The target was a TROVE domain-containing protein from Actinomycetota.

Target sequence: MGVGRRLAAGPLTAEVWTALIPTMGYMALLRNLRNFDRAGVSDEVAATVAARLADPEQVARSRQLPMRFLSAYRAAPSLRWAWALERALDASLANVPSLPGRTLVLVDRSGSMFYSEVSGNSDLTRADAAALFGTAIALRAENADLVQFGSTAKPVELRAGESVLPVVRDRFGDLGGTNTVGALRRFYRRHDRVVIVTDEQHSGRTLPGKAVPRDVPVYTWNLAGYEFGHTEGRFTFGGLSDAAFGMVPLLEAGEREVWPF

Starting nanobody, numbered sequentially along its chain: DVQLQASGGGSVQAGGSLRLSCVASQNNLRFYTMGWYRQVPGSQRERVALIGKDSTYYAGSVEGRFTISRDNAKNSIYLQMNNLKPEDSAVYYCRAYKFEIYWGQGTQVTVSS

A model of the two together, with the target as the first chain:
């Protein structure tokens, strides 16, 4: 918030917003795009906001992660913000931790992933959130294999310099059912860790773990389940947010420490 | 860009049936998750039925009464609505989703007691 709650208690005019915008911080701008459109802020002023949102240095200083920008892109009230939010999403990769070694990333693209939102207050499907998370991890990792899976599985090719949003939009499909074990058997090749994002119906049961050696950690985000836990290098989480990007580095740095929640 | 044209709405007595149709302007409908949503004035749009490559989803309130289907050759989806109830009265919208969201124009369904 720029000036205070009393000024925001009712709708502000375009003139008031225009006067406030130069004094607003990055997150205040990002959170107020709908208000700017409702008030009728001019395209000229909106272009100055968009330029700040897209600035790689301001994105880096904001410490915001890709999921925030995908959520903002999806919620954006008009097309005049879309290009800036896409550029901000790409710039936010600099804030994603880089995983060392070789990472296998499996992204569930079964039908159920398209039918549910990642949270009740989001227009993001589980499918899109999983694709973004998997793509961001893979682009930042030292060496990664990104694989989408359903009843079958296939690799997602990544190229240096590509924008993230086109990858999420264009490189992932609907692959039908869910065969996580088959995907692991086909694509696990001596990776140092495995990351899985799924809503598979057997939440609360151990994933078939024999496809991956016991000493290789497996991190599973199960978006349909609410169970948390880990058993000797098999970690399960029940949600997907920007906080998820930090969990693997945290766990690997303190692998014998008590689970922090 | 996908343009969607919904049709088949109308008035029917409780217990009756209607079939909604949605035709897409572009080929490749088979790559989209397609579906039907409905909205009563003053409420949010609610999900009714979805169809993907190999799967379907139904809201609990329509389970067993509504059937979604897809005909990729005709670039169309359908919603067969049986045993209609007054609470099914709404504007029905079709939606195409791959990442971008495309909405059709609504078609009114009115179910009389």
């Amino acid at each position: 918030m720029g000036v205070g709650r009393r000024l925001a208690a009712g709708p502000l005019t375009a003139e008031v917003w225009t006067a406030l915008i130069p004094t607003m911080g990055y997150m205040a701008l990002l959170r107020n795009l709908r208000n700017f459109d409702r008030a009728g802020v001019s395209d000229e002023v909106a272009a100055t906001v968009a330029a700040r949102l897209a600035d790689p240095e301001q994105v880096a200083r904001s410490r915001q992660l890709p999921m925030r920008f995908l959520s903002a892109y999806r919620a954006a009230p008009s097309l005049r913000w879309a290009w800036a939010l896409e550029r901000a999403l790409d710039a936010s990769l600099a804030n994603v931790p880089s995983l060392p070694g070789r990472t296998l990333v499996l992204v569930d693209r079964s039908g159920s992933m398209f039918y549910s939102e990642v949270s009740g207050n989001s227009d993001l499907t589980r499918a899109d959130a999983a694709a973004l998370f998997g793509t961001a991890i893979a682009l930042r990792a030292e060496n990664a294999d990104l694989v989408q899976f359903g009843s079958t599985a296939k690799p997602v090719e990544l190229r240096a310099g590509e924008s993230v949003l086109p990858v999420v939009r264009d490189r992932f499909g609907d692959l039908g059912g869910t065969n996580t074990v088959g995907a692991l058997r086909r694509f696990y090749r001596r990776h140092d860790r495995v990351v899985i994002v799924t809503d598979e119906q057997h939440s609360g049961r151990t994933l078939p773990g024999k496809a991956v050696p016991r000493d290789v950690p497996v991190y599973t985000w199960n978006l349909a389940g609410y169970e948390f836990g880990h058993t000797e290098g098999r970690f399960t989480f029940g949600g997907l947010s920007d906080a998820a990007f930090g969990m693997v580095p945290l766990l690997e740095a303190g692998e014998r420490e008590v689970w922090p929640f | 860009d996908v343009q969607l044209q919904a049709s088949g709405g109308g008035s029917v007595q409780a217990g009756g049936s209607l079939r909604l149709s949605c035709v897409a302007s572009q080929n490749n409908l088979r790559f989209y998750t397609m579906g039907w949503y409905r909205q009563v004035p003053g409420s949010q749009r609610e999900r009714v039925a979805l169809i993907g490559k190999d799967s379907t989803y139904y809201a609990g309130s329509v389970e067993g009464r509504f059937t979604i289907s897809r005909d990729n050759a005709k670039n169309s989806i359908y919603l067969q609505m049986n045993n209609l109830k007054p609470e099914d009265s709404a504007v029905y919208y079709c939606r195409a989703y791959k990442f971008e969201i495309y909405w059709g124009q609504g078609t009114q369904v009115t179910v009389s007691s």

All structures and outcomes described here were predicted by computation, and none was measured in an assay.

## Candidate 1

T33M/K53R/S55T/F99Q was flagged for a large predicted loss of affinity. In the starting binder, Thr33 and Ser55 lay against target Tyr115, Lys53 met target Asp174, and Phe99 nestled among target Leu70, Asp128, Leu165, Val168 and Arg169. Polar glutamine may have suited that partly hydrophobic pocket poorly, but the variant could not be placed reliably, and no single mutation could be blamed. The starting sequence remained the working design.

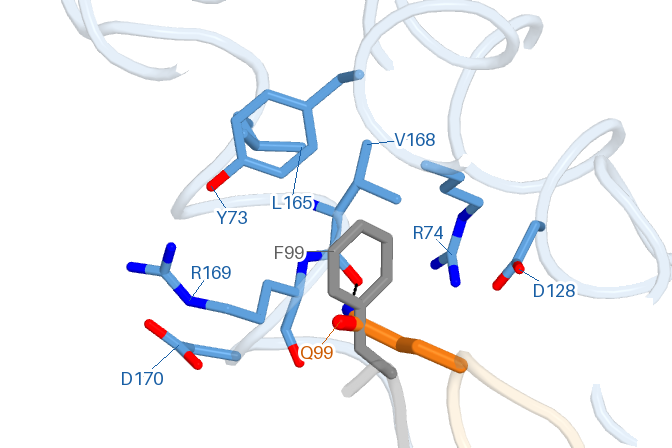
F99Q near target Asp128, Leu165, Val168 and Arg169, with the old side chain in gray, the new one in orange and target residues in blue. These views use one predicted model apiece and draw its polar contacts as dashes; only those that persist from model to model count as bonds in the text.

## Candidate 2

Compared with the working design, the binder carrying D54E/S55G/E100F/I101D showed a steep fall in predicted affinity. Binder Asp54 had rested on target Gly176, while Glu100 and Ile101 only grazed the target. Glycine removed the side chain through which binder Ser55 had hydrogen-bonded to target Tyr115, one possible cause among several, though no dependable model of the complex emerged.

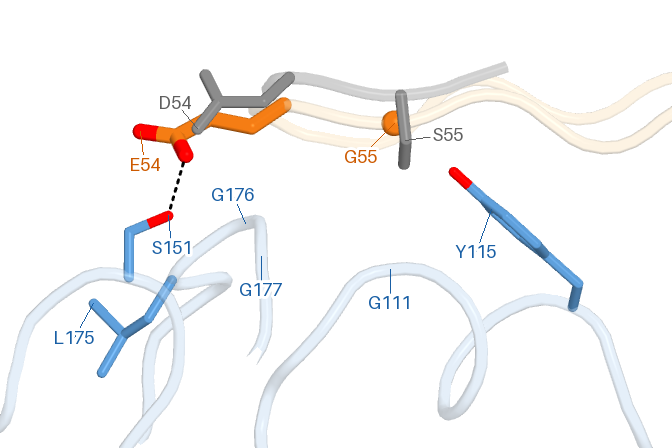
D54E/S55G beside target Gly111, Tyr115 and Gly176.

## Candidate 3

Relative to the working design, T33W/D54Q/Y57F/F99Y was predicted to bind far worse. Binder Thr33 and Tyr57 had both touched target Tyr115, which a bulky tryptophan might have crowded. F99Y also added a hydroxyl to a ring that had sat against the target's aliphatic side chains. Without a trustworthy structure, both explanations remained tentative.

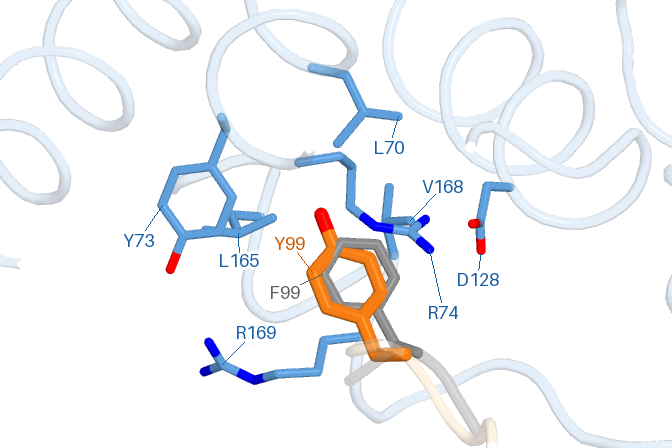
F99Y among target Leu70, Asp128, Leu165 and Val168.

## Candidate 4

When Y57H/E100D was introduced, the modelled complex was tighter. Binder His57 kept the contact that tyrosine had made with target Tyr115. In CDR3, Glu100 had merely brushed target Tyr73, Arg74 and Arg169, whereas Asp100 formed a salt bridge with Arg169. The shorter side chain plausibly positioned the same negative charge better, although neither mutation was tested alone. Both entered the working design.

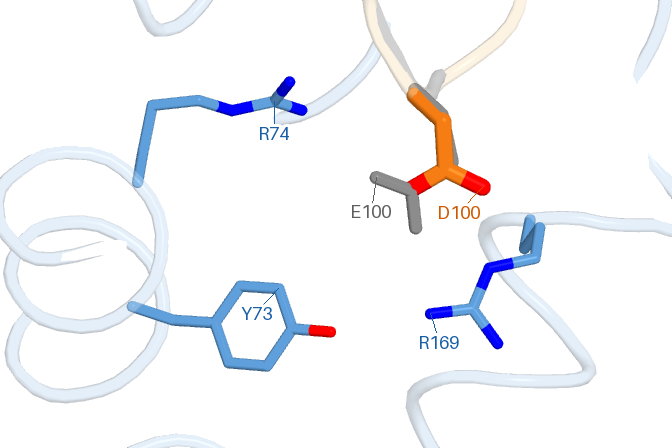
E100D with target Tyr73, Arg74 and Arg169.

## Candidate 5

L50M/Y97T/F99E/I101Q was, by prediction, a major setback. Binder Leu50 had leaned on target Tyr115, and binder Tyr97 had hydrogen-bonded to target Thr125 and Asp128. Threonine probably lacked the reach for those bonds, and glutamate at position 99 risked repulsion from the same Asp128. No clear binding mode was found, and the mutations were discarded.

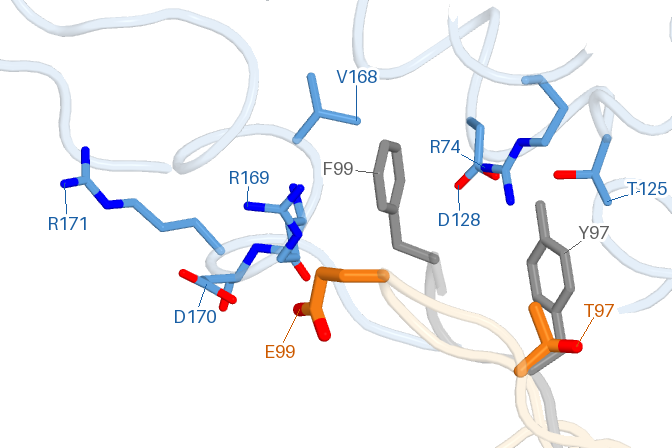
F99E/Y97T, overlaid on the earlier design's pose, near target Thr125, Asp128 and Arg169.

## Candidate 6

The complex with the F99V/I101Q variant was computed to be much less tight than that with the working design. Binder Phe99 had spanned target Leu70, Tyr73, Asp128, Val168 and Arg169, while binder Ile101 scarcely reached target Arg74. The variant's placement was uncertain, but loss of the broad aromatic contact seemed the likelier cause.

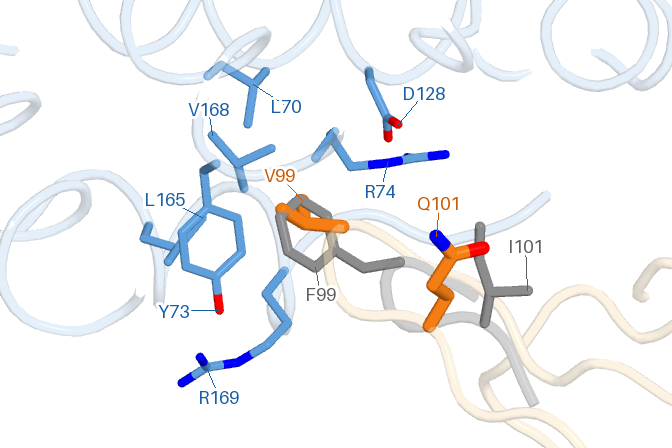
F99V/I101Q near target Leu70, Tyr73, Arg74 and Val168.

## Candidate 7

G52R/Y97F/D100S/I101V was flagged for a severe drop in expected affinity. It removed both the hydroxyl of binder Tyr97 and the charge that paired binder Asp100 with target Arg169. It also put a long side chain at binder position 52, whose backbone had hydrogen-bonded to target Tyr115. Any of these might explain why no convincing complex was obtained.

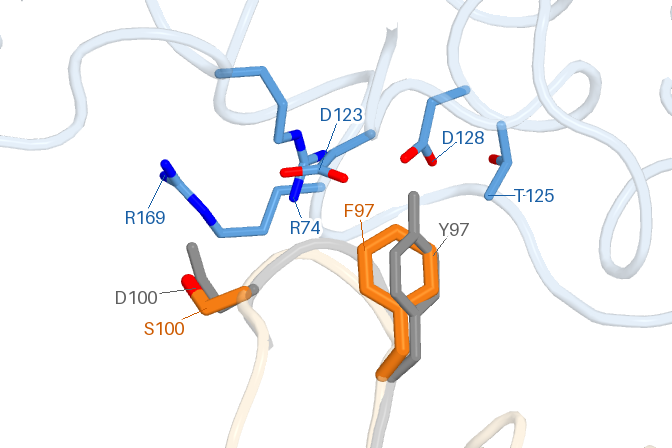
Y97F/D100S, superimposed on the earlier design's pose, with target Thr125, Asp128 and Arg169.

## Candidate 8

In comparison with the working design, the binder carrying F99V alone showed a large loss of predicted affinity. This mutation was thus enough, without I101Q, to leave the binding mode unresolved. Valine is hydrophobic but much smaller than phenylalanine, which suggested that the interface, as it then stood, depended on the ring's reach into the target pocket.

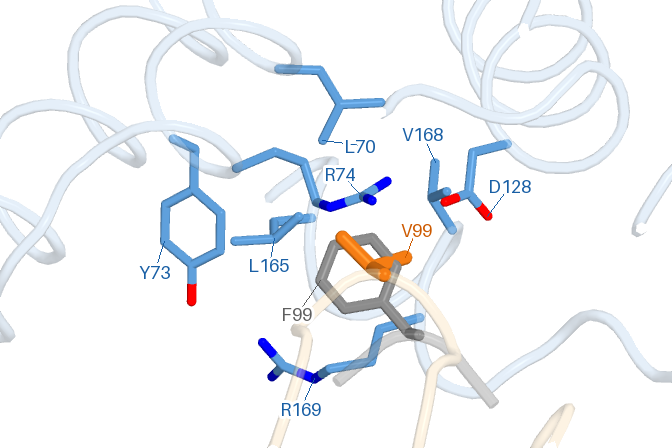
F99V among target Leu70, Tyr73, Val168 and Arg169.

## Candidate 9

Relative to the working design, I51V/D100I was expected to bind far more weakly. Binder Ile51 had made only glancing contact with target Tyr115, whereas isoleucine at position 100 could not sustain the salt bridge to target Arg169. The missing charge was the more plausible cause, though the mutations were not separated and the model was unreliable.

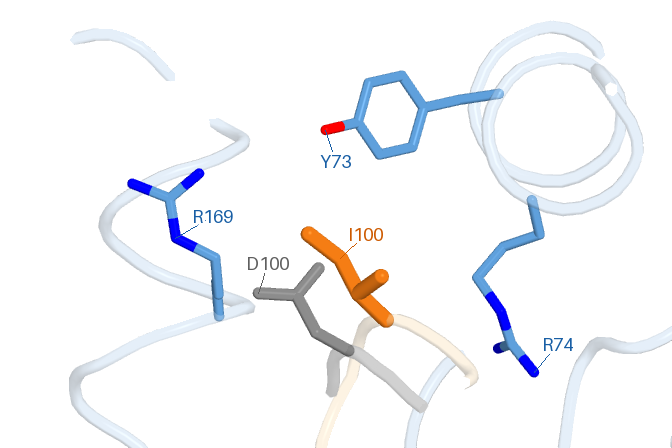
D100I beside target Tyr73, Arg74 and Arg169.

## Candidate 10

When L29I/S55F/F99V/I101Q was introduced, the predicted complex was tighter. In CDR2, Phe55 exchanged serine's hydrogen bonding to target Tyr115 for packing across target Gly111, Phe114, Tyr115 and Asp174, a partly aromatic surface suited to another ring. Binder Val99 kept the backbone hydrogen bond to target Arg74 and still touched target Val168 and Arg169. Binder Ile29 made no lasting contact, and Gln101 stayed peripheral.

Elsewhere, binder Arg47 settled against target Tyr115, while Thr33 lost its packing and Gly52 its backbone bond there. Binder Tyr97 lost its hydrogen bond to target Thr125, and binder Asp54 gained a backbone bond to target Asp174, bringing like charges close.

Only L29I/S55F distinguished this candidate from candidate 6, so that pair accounted for the reversal. Most likely, Phe55 supplied an anchor that made the ring at position 99 dispensable. All four mutations were carried forward.

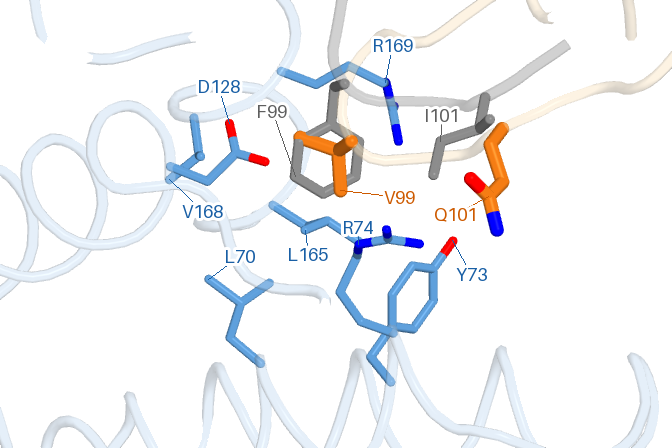
F99V/I101Q with target Tyr73, Arg74, Val168 and Arg169.

## Candidate 11

H57V was likely a setback for binding, according to the prediction. Valine still touched target Tyr115, but binder Arg47 no longer packed there, and target Asp174 lost both its bond to the backbone of binder Asp54 and its contact with binder Phe55. A flat ring at position 57 may have seated CDR2 better than a branched side chain did, and His57 was retained.

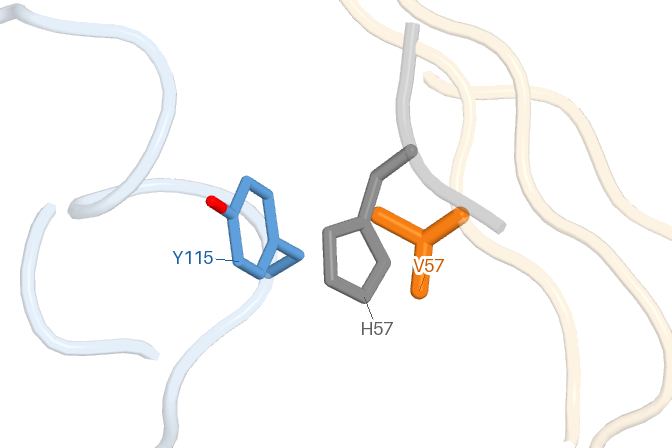
H57V next to target Tyr115.

## Candidate 12

The D54S variant was modelled to bind the target more tightly than the working design did. Binder Asp54 had lain on target Gly176 with its negative charge near target Asp174. Ser54 preserved the backbone bond to Asp174 and added hydrogen bonds to that residue and to the backbone of Gly176. A small, neutral hydroxyl appeared to have replaced repulsion with favorable polar contacts, and D54S joined the working design.

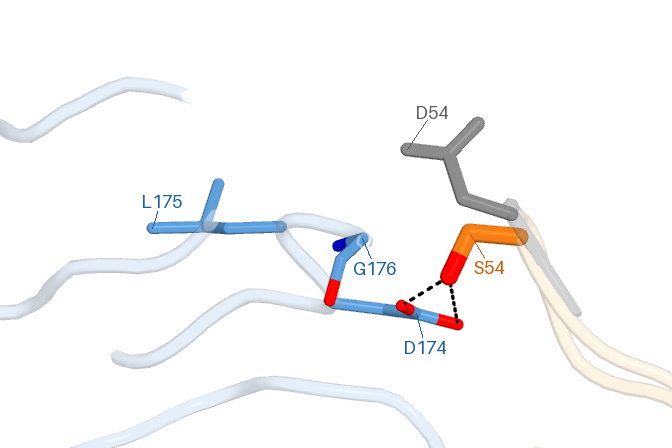
D54S beside target Asp174, Leu175 and Gly176.

## Candidate 13

T33I/H57Y/Y97M/K98I was flagged for a large loss of computed affinity. Methionine could not reproduce the hydrogen bond from binder Tyr97 to target Asp128, nor isoleucine the salt bridge from binder Lys98 to target Asp170. These losses seemed more serious than altering the marginal Thr33 or restoring Tyr57 in the binder, but the structure was too uncertain to confirm this.

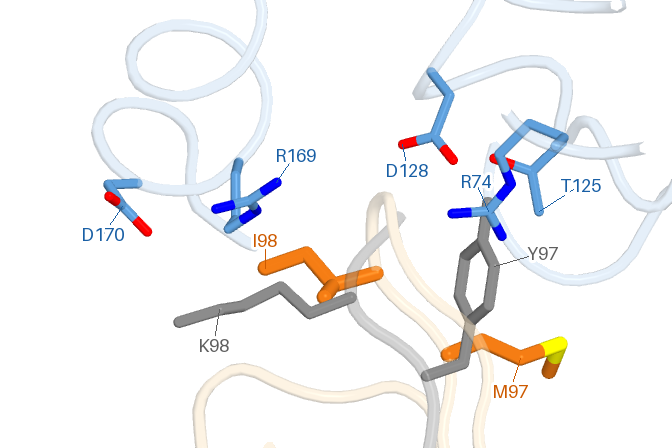
Y97M/K98I near target Thr125, Asp128, Arg169 and Asp170.

## Candidate 14

Compared with the working design, the binder carrying Y97F/K98R showed lower predicted affinity. Binder Tyr97 had fitted against target Arg74, Thr125 and Asp128, hydrogen-bonding to the last, but Phe97 only skimmed target Phe114 and Thr125. Binder Arg98 kept the salt bridge to target Asp170 and the packing against target Arg169, yet brought its positive charge close to the latter. The missing hydroxyl, the repulsion or both could have been responsible.

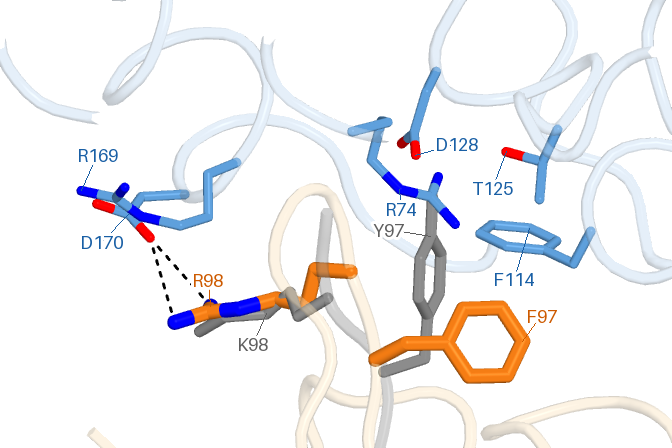
Y97F/K98R with target Phe114, Asp128, Arg169 and Asp170.

## Candidate 15

Relative to the working design, S54R was predicted to bind much worse. Although arginine might have been expected to pair with target Asp174, the variant found no well-defined position on the target. Together with the result for aspartate, this suggested that the site beside target Gly176 favored a compact hydrogen-bonding group over a charged side chain.

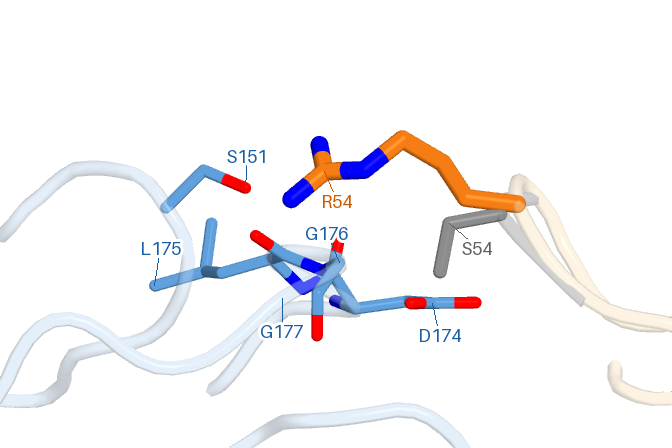
S54R, overlaid on the earlier design's pose, near target Ser151, Asp174 and Gly176.

## Candidate 16

When N28D was introduced, the predicted strength of the complex was about the same. Neither asparagine nor aspartate at this CDR1 position made persistent contact with the target, so the added charge presumably had little to act on. The mutation was not kept.

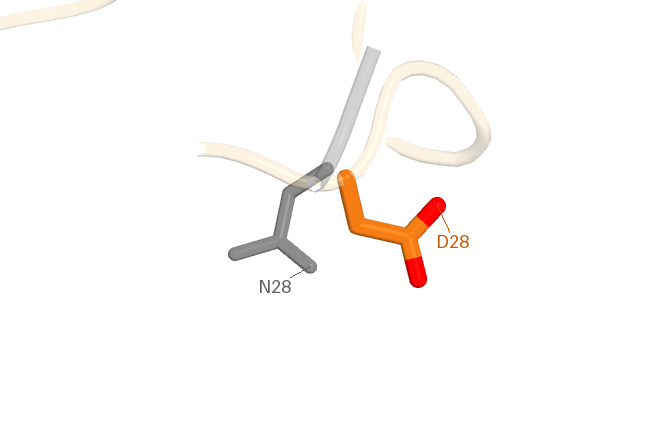
N28D, with no target residue near enough to be drawn.

## Candidate 17

T33E/L50V/F55Y/Y97Q was likely a severe setback in terms of predicted binding. It placed a charge near target Phe114, shortened binder Leu50 beside target Tyr115, added a hydroxyl to binder Phe55 and removed the ring of binder Tyr97. Several parts of the interface may have suffered together, but no credible arrangement emerged to distinguish them.

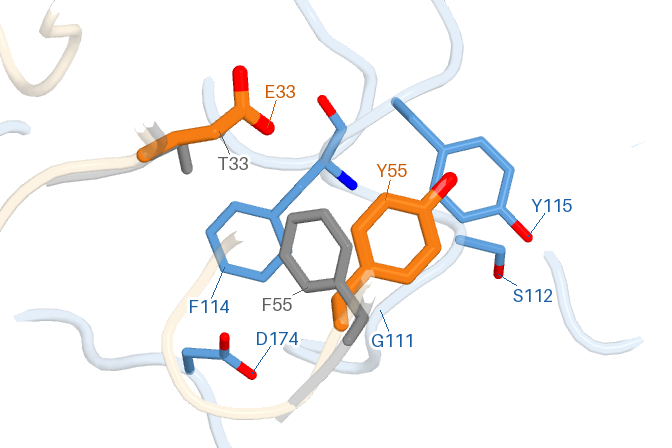
T33E/F55Y, superimposed on the earlier design's pose, with target Gly111, Phe114, Tyr115 and Asp174.

## The resulting design

Candidate 12 was the best design overall. It carried L29I/D54S/S55F/Y57H/F99V/E100D/I101Q and was predicted to bind far better than the starting nanobody.

Final sequence: DVQLQASGGGSVQAGGSLRLSCVASQNNIRFYTMGWYRQVPGSQRERVALIGKSFTHYAGSVEGRFTISRDNAKNSIYLQMNNLKPEDSAVYYCRAYKVDQYWGQGTQVTVSS

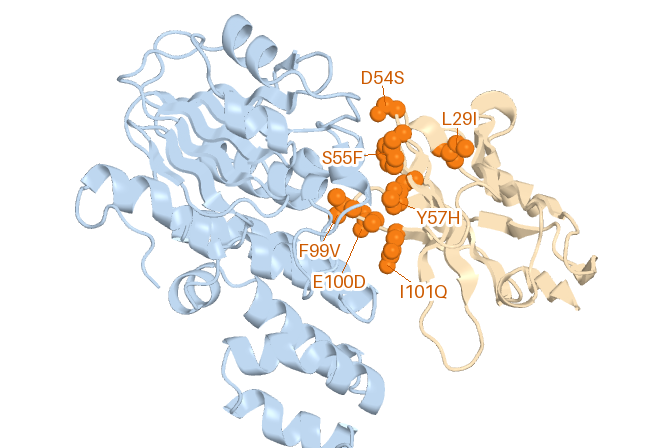
The whole final complex, with the target in pale blue, the binder in pale orange and the side chains that differ from the start as orange spheres.

The predictions favored a binder that engaged two regions of the target. Around target Tyr115, the preferred design offered hydrophobic Leu50 and the rings of Phe55 and His57, while its framework Arg47 bonded to the Tyr115 backbone and paired with target Glu117. Beside target Asp174 and Gly176, small, neutral serine served better at binder position 54 than aspartate or arginine.

In the second region, the predictions favored a CDR3 with matching polar groups: a tyrosine at 97 for target Asp128, a lysine at 98 for target Asp170, and an aspartate at 100 for target Arg169 and Tyr73, although these preferences rested on contacts and combined mutations. Position 99 appeared to need a hydrophobic side chain, with valine sufficing only in the design that also carried L29I/S55F. The changes to avoid were shrinking Phe99 without support elsewhere, replacing the ring at 57 with valine, putting charge or bulk at 54, and stripping the polar groups from 97, 98 and 100.